User: The target is a bacterial phytanoyl-CoA dioxygenase.

Target sequence: MESSARSFVLNKDQPIDSITEEMIVAFERDGVVMLRDAISPEWIMLAEIGLTRVLADSGVTKHQFFAGEEGEFQETVRNFDNVFEIRRLLFDSPIASIMGRFMRAENVWYYSDEFFIKTSGGNERTPWHQDTPYFPVSGHQLSSVWLSLDALCEEECLEFVVGSHRETLFDGFNPQKPGDPTSGFYNEGLPILPDIQADRDNFPIVSWDVEPGDIILSSPSTIHGGGPTHLGSQRRALAIRAYGDDVVYAERPASRPTVPLTPGLSSHLKPGDPLRSPWYPRLRPVPLAEAYGNEA

Starting minibinder: MYTLEEVKEIIEDYLEDDLEKIEVYDYGDDDDADIDVEIKGDEIKIRYGNSLFTDSLNKPYTPFNLDPGKAITIYKKD

Predicted structure:
């Protein structure tokens, strides 16, 4: 599968103006695009400062997989709530505007942000999955930006199955059995993901080398996974998720509650309601500063 | 080692009068992974299977979404 057919170069000084209809159509068709030179080094530096604050902040929620073991990997979630530099990145950088253009959305709301940190060799690949099964939302105007604070070779970067966002919605994998990507998360209501890793030749898989300032934009329904970390290097990545007007609160299989529990979500919304809550602030148009942006 | 209800009780005993409420969401019809909890000062750690969650009790609320059917959120008095 040709990675270049969904790879484009933006202008980091005027990224919004450099987005074309061809690029948006490619995203809609393929469920993923590489956007080279999308954001300026100042925003990458801000994200690095933000990560330093995140790792030092005792109030930030941290989740470690395989803690104390070879292959340990860490994520931090909703850093936006605690870290001013992350709020600045979301409100002030072009990222939310880029996402809005590709989603064809004038209004853009924050859904989530996560740092993913893999340290030194032996880290296994991230299992193949779609994000959508894990989110109690539905709609077409939802996307993820993935960027790296480190230069990564193609082997270490995320991999994507082109066009899979338009196909079957599969069950998620069981986080307690990450070595078996076909283990079910709900085990009902959704078909089990095929073992893509065992059958790579039959899937249109793409990946890219990545530099800081590049972004990968994907649909949450696009099947993706991660390469292993090699050679004692680290991979520090940031995922940002945002949505537009057509996204609503949705149930997942009936035998399990909607996930995850987030203040102001399930207690205030019914399935089918527009996803509107103080916990999901609007990023575009940029709100008045005191809505979420004031430094404490 | 613990059920979510036992984890709730441990946190209740630790926070005492500082606690507003704890919401537990336990809709597990699968075999549960082992759960353990450790609290030192304001730091709380919950181990669930291969996952270790770390957060702070020095917040108005502290959510733990362990898996889709299993969550515990701690609310402190203002």

Every structure and binding outcome here comes from computation, with nothing measured at the bench.

The first mutant combines L52->R, D55->E and A71->D. Binder strand residue L52 pairs backbones with target Q64 and touches A67, D55 hydrogen-bonds to target T61, and A71 rests against target L261. Should these substitutions go into affinity maturation?

Advisor: No; they are predicted to undermine binding severely, and no reliable complex emerges. Placing charges at two nonpolar contacts may be costly, but no single substitution can be blamed.

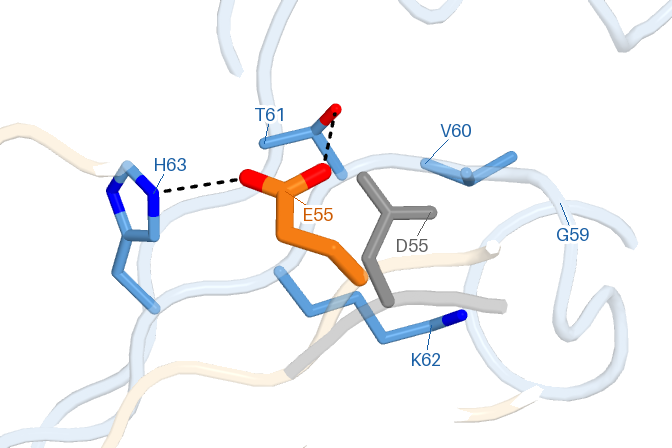
D55->E near target T61 and K62, with the old side chain gray, the new one orange and target residues blue. The close-ups each come from a single predicted structure, whose polar contacts are dashed; the text goes by what most predictions agree on, which may be fewer bonds.

User: With D55->E alone, at that strand contact with target T61, is binding tightened or loosened?

Advisor: Loosened, by the look of the prediction. E55 still hydrogen-bonds to T61, but binder K59 loses its bond to target G59, and binder A71 leaves target L261. The longer side chain may nudge the binder out of position.

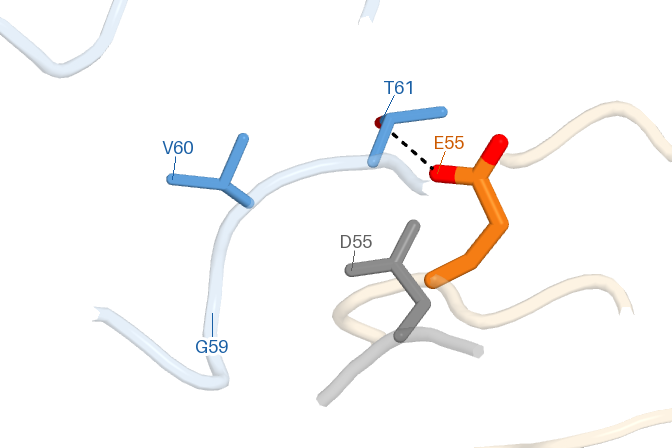
D55->E beside target G59, V60 and T61.

User: Would D55->A, removing the group that bonds to target T61, be a step backward?

Advisor: No, in the model it is more like standing still. A55 touches T61 without the hydrogen bond, suggesting that a compact side chain matters more here than charge. The starting design remains the current lead.

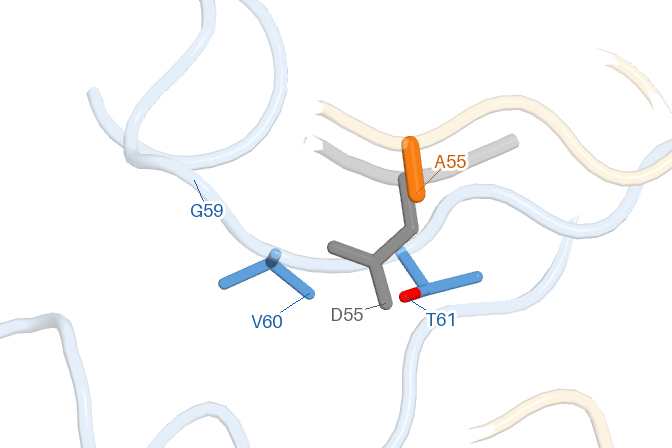
D55->A beside target G59, V60 and T61.

User: Next come K59->F, Y61->W and N65->F. Binder loop residue K59 bonds to the backbone of target G59. On a binder strand, Y61 lies against target P263 and W279, while N65 touches target P260 and bonds to the L261 backbone. Is this a better or a worse binder?

Advisor: A far worse one, as predicted, with no dependable binding pose. Larger rings may crowd the interface, and phenylalanine cannot supply either side-chain hydrogen bond, but the individual effects are unresolved.

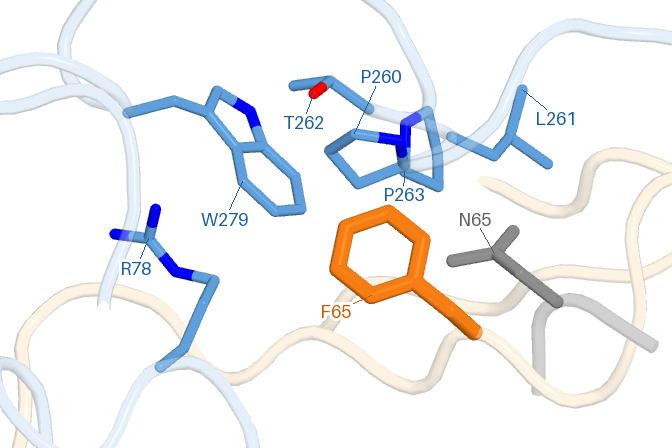
N65->F near target P260, L261 and P263.

User: Binder P63, on the same strand as Y61, has no persistent target contact. Does P63->Y undermine what the current lead does well?

Advisor: No, it is predicted to build on it, and this mutant becomes the current lead. Y63 settles against target L261 and P263. Its ring probably covers nonpolar surface that proline cannot reach, and removing proline may also suit the strand.

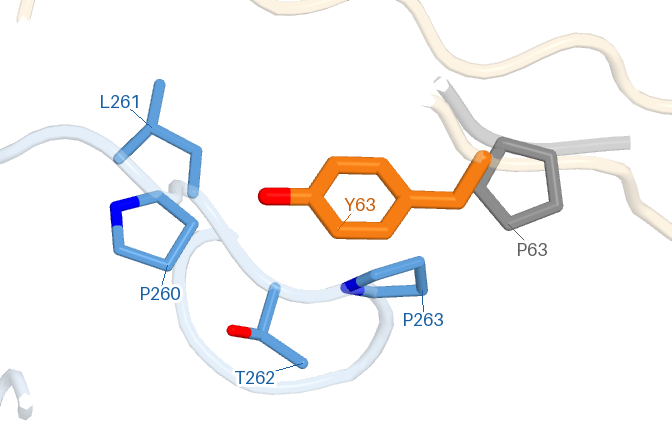
P63->Y beside target P260, L261 and P263.

User: Should D55->S, S56->D and G69->N go forward together? Binder D55 bonds to target T61, its strand neighbor S56 only grazes target S58 and G59, and loop residue G69 makes no lasting contact.

Advisor: Yes; they seem to boost predicted binding, and all three enter the current lead. S55 keeps the T61 bond, D56 forms backbone and side-chain hydrogen bonds with S58, and N69 touches target F185 and bonds to target R256. Extended strand pairing and a new loop anchor could both help, though their shares are unknown.

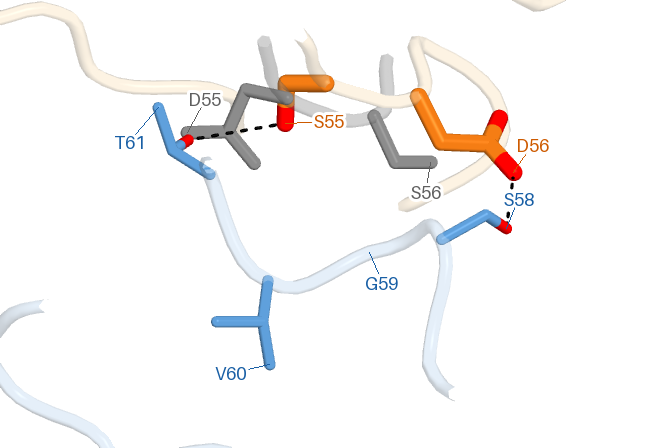
D55->S and S56->D alongside target S58, G59 and T61.

User: Binder loop residue A33 touches target Q176. Does A33->V tighten or loosen binding?

Advisor: Seemingly neither, in the model, so A33 stays. V33 still touches Q176, and binder N50 gains a backbone bond to it. The extra methyl groups probably find little to bury against this polar residue.

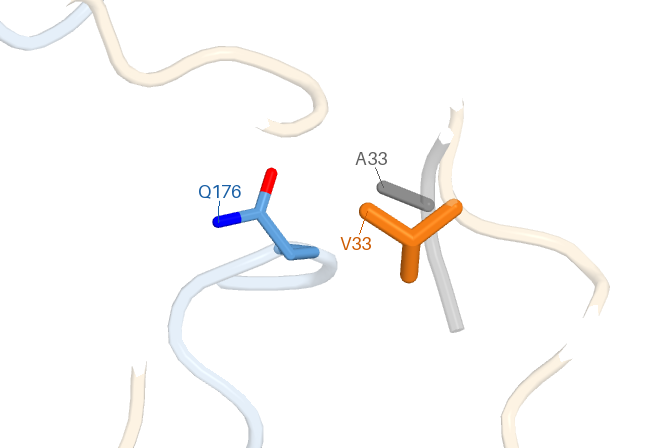
A33->V beside target Q176.

User: Would K59->S set the binder back, given the loop lysine's bond to the target G59 backbone?

Advisor: No, predicted binding holds level, and the current lead is unchanged. S59 merely brushes target G59 and N82, while binder Y63 gains contacts with target T61 and V77. The lysine's bond appears dispensable when a small polar residue replaces it.

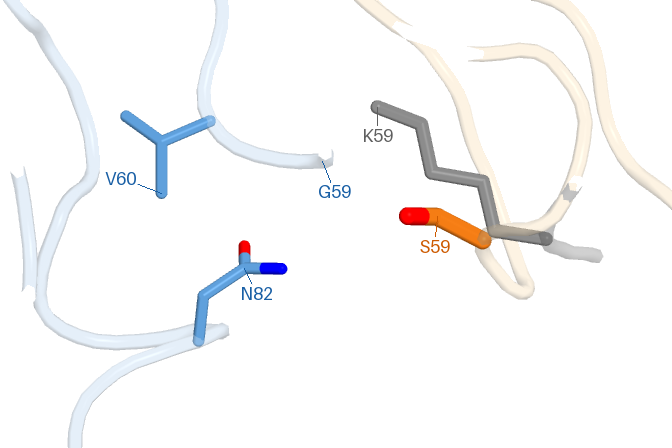
K59->S near target G59, V60 and N82.

User: Do L52->Y, D56->N and D67->A make a better or a worse binder? On the binder's strand, L52 pairs with target Q64 and touches A67, and D56 bonds to target S58. Loop residue D67 hardly reaches target F185.

Advisor: A worse binder, according to the prediction. Y52 keeps the backbone pairing but leans on target F66, N56 retains the S58 bonds, and the new alanine makes no steady contact. Binder N50 shifts from target F66 to F65, and binder Y48 leaves target Q176. Tyrosine may displace its neighbors, but the two lost charges could also matter.

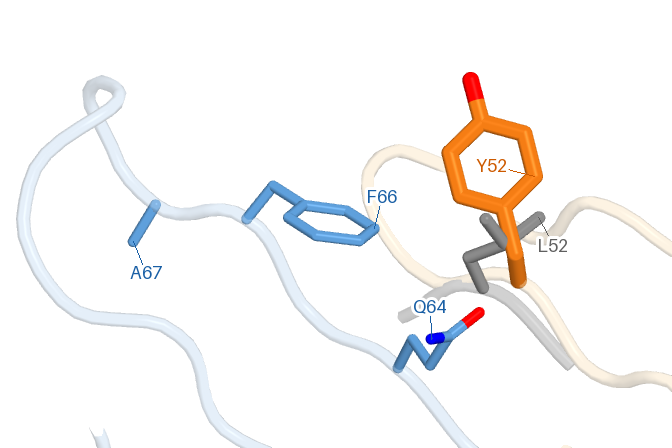
L52->Y near target Q64, F66 and A67.

User: In the current lead, binder Y63 touches target L261 and P263 and bonds to the P260 backbone. Does Y63->H weaken that design?

Advisor: No, it is predicted to keep pace, and Y63 stays. H63 retains only the P263 contact, which suggests that a ring against this proline provides most of the benefit.

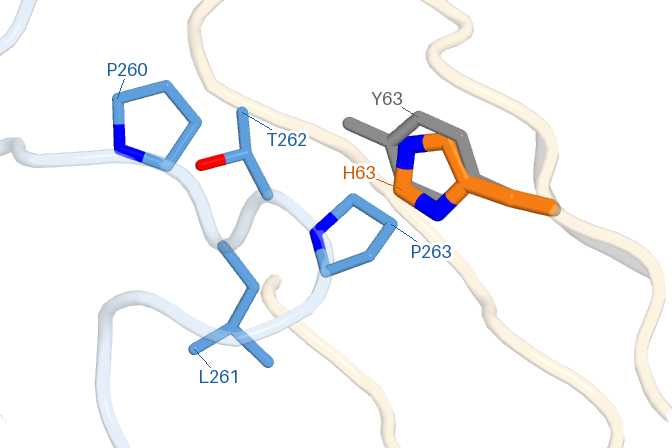
Y63->H beside target P260, L261 and P263.

User: Y25, on the binder's first strand, lies along the target loop from P257 to P260 and bonds to the P257 backbone. Does Y25->W belong in affinity maturation?

Advisor: It is optional; computed binding seems unaffected. W25 rests on target V259 and P260 without the hydrogen bond, and binder Y27 also reaches V259. The loop seems to accept a larger ring without rewarding it.

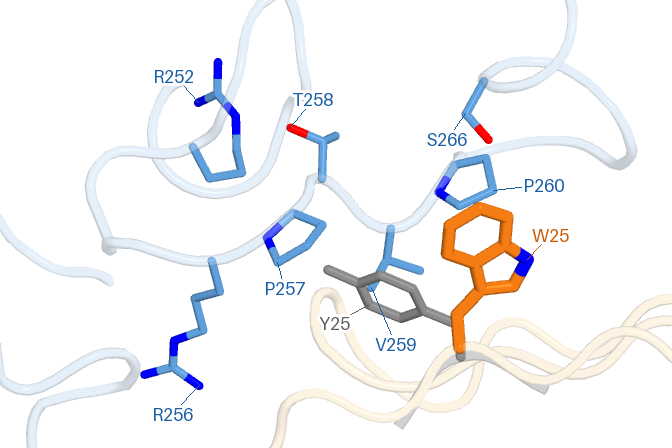
Y25->W near target P257, V259 and P260.

User: And with Y25->F, which removes the hydroxyl that bonds to target P257, is binding tighter or looser?

Advisor: Neither, as modelled. F25 lies against target P257 and V259. All three aromatics perform similarly, so ring packing probably matters more than that bond. The current lead keeps Y25.

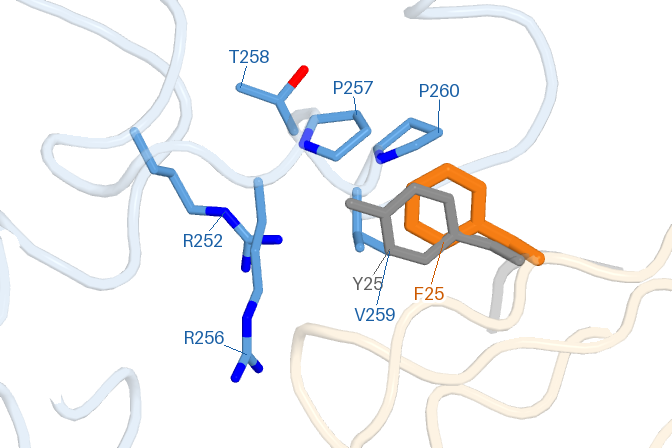
Y25->F near target P257, T258 and V259.

User: Binder loop residue P68 sits against target Y134 and F185. Would P68->L be a step backward?

Advisor: No, the prediction has it standing still, and it is not adopted. L68 touches the same aromatic residues, apparently trading one nonpolar contact for an equivalent one.

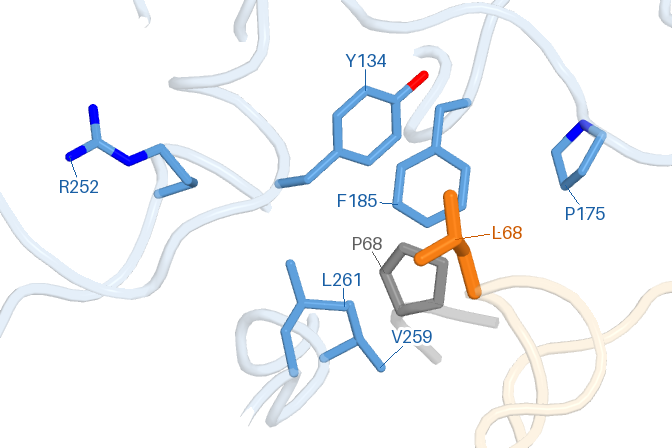
P68->L near target Y134 and F185.

User: The next mutant has Y27->H, S51->F and K59->F. Binder loop residue Y27 touches target P257, strand residue S51 hydrogen-bonds to target H63, and K59 bonds to target G59. Is the binder better or worse?

Advisor: Much worse, by prediction, with no trustworthy docked arrangement. F51 cannot make serine's hydrogen bond and may crowd the paired strands. K59->F also appears in an earlier mutant that loses its pose, making it a suspect, though neither mutant isolates it.

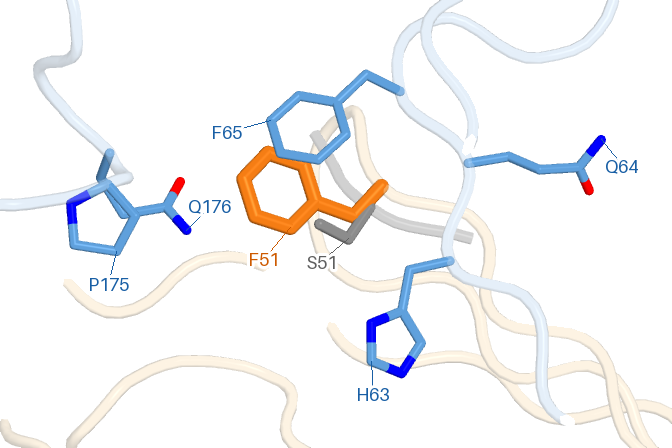
S51->F near target H63, Q64 and F65.

User: Does P68->G, removing the side chain that touches target Y134 and F185, undercut the current lead?

Advisor: No, it improves predicted binding, and this mutant is now the current lead. The G68 backbone hydrogen-bonds to target R252. Binder Y25 also bonds to R252, while binder Y27 leaves target P257 to touch Y186 and bond to E188. Since leucine gives no gain, glycine's small size or flexibility probably lets the loop settle closer.

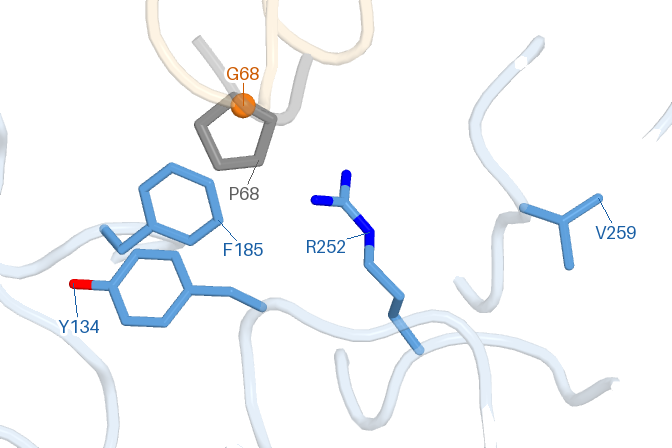
P68->G near target Y134, F185 and R252.

User: Next door, binder N69 now touches target F185 and bonds to its backbone and to target R252. Should N69->A go into the maturation round?

Advisor: No; it is expected to weaken binding. A69 still touches F185 but loses both hydrogen bonds. Binder Y25 also lets go of R252, and binder Y27 leaves target Y186. The asparagine amide appears to hold this polar network together.

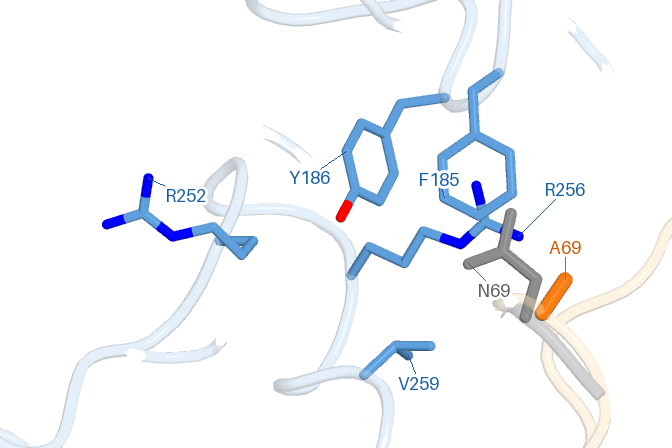
N69->A near target F185, Y186 and R252.

User: With K59->I, replacing the loop lysine that bonds to the target G59 backbone, is binding tightened or loosened?

Advisor: Greatly loosened, in the prediction. I59 presses against target G59 and N82, while binder Y25 loses target R252 and binder Y27 loses target Y186 and E188. Serine's earlier tolerance suggests that the missing lysine bond is not the cause. A branched hydrophobe may fit this polar spot poorly and shift the whole binder.

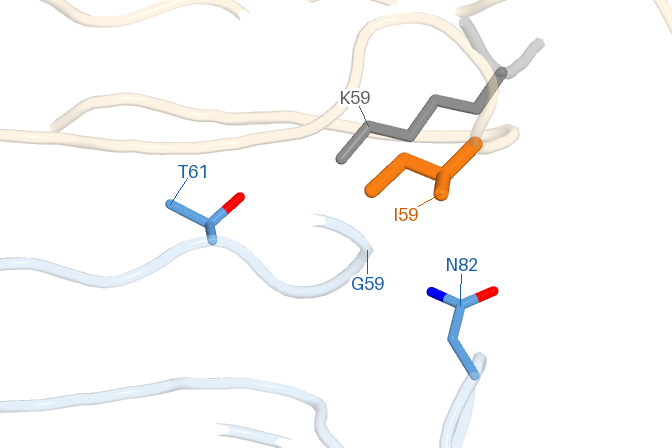
K59->I near target G59, T61 and N82.

User: Which design is best overall, and what does this target want from a binder?

Advisor: The best carries D55->S, S56->D, P63->Y, P68->G and G69->N, and is predicted to bind far better than the starting design.

Final sequence: MYTLEEVKEIIEDYLEDDLEKIEVYDYGDDDDADIDVEIKGDEIKIRYGNSLFTSDLNKPYTYFNLDGNKAITIYKKD

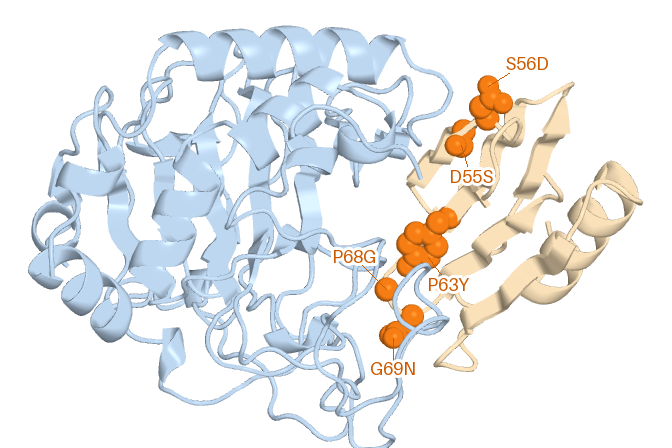
The whole final complex, with the target pale blue, the binder pale orange and side chains that differ from the start as orange spheres.

The predictions favor a binder strand, within residues 50 to 56, that pairs backbones with target F66, Q64, K62 and S58. Its side chains include S51 bonding to target H63, a compact residue at 55 facing target T61, and D56 bonding to target S58.

They also favor rings against the target's proline-rich loop. Tyrosine or histidine at binder 63 covers target P263, alongside binder Y61. Any of the three aromatics tried suits binder 25, although those comparisons precede its bond to target R252. In the binder loop, glycine at 68 and asparagine at 69 engage target R252 and F185, while binder Y27 reaches target Y186 and E188.

The predictions argue against glutamate at binder 55, alanine at 69 and isoleucine at 59, where lysine or serine is tolerated. Bulky replacements at binder 51, 52, 59, 61 and 65, and new charges at 52 and 71, also warrant caution, though that evidence comes from combined substitutions.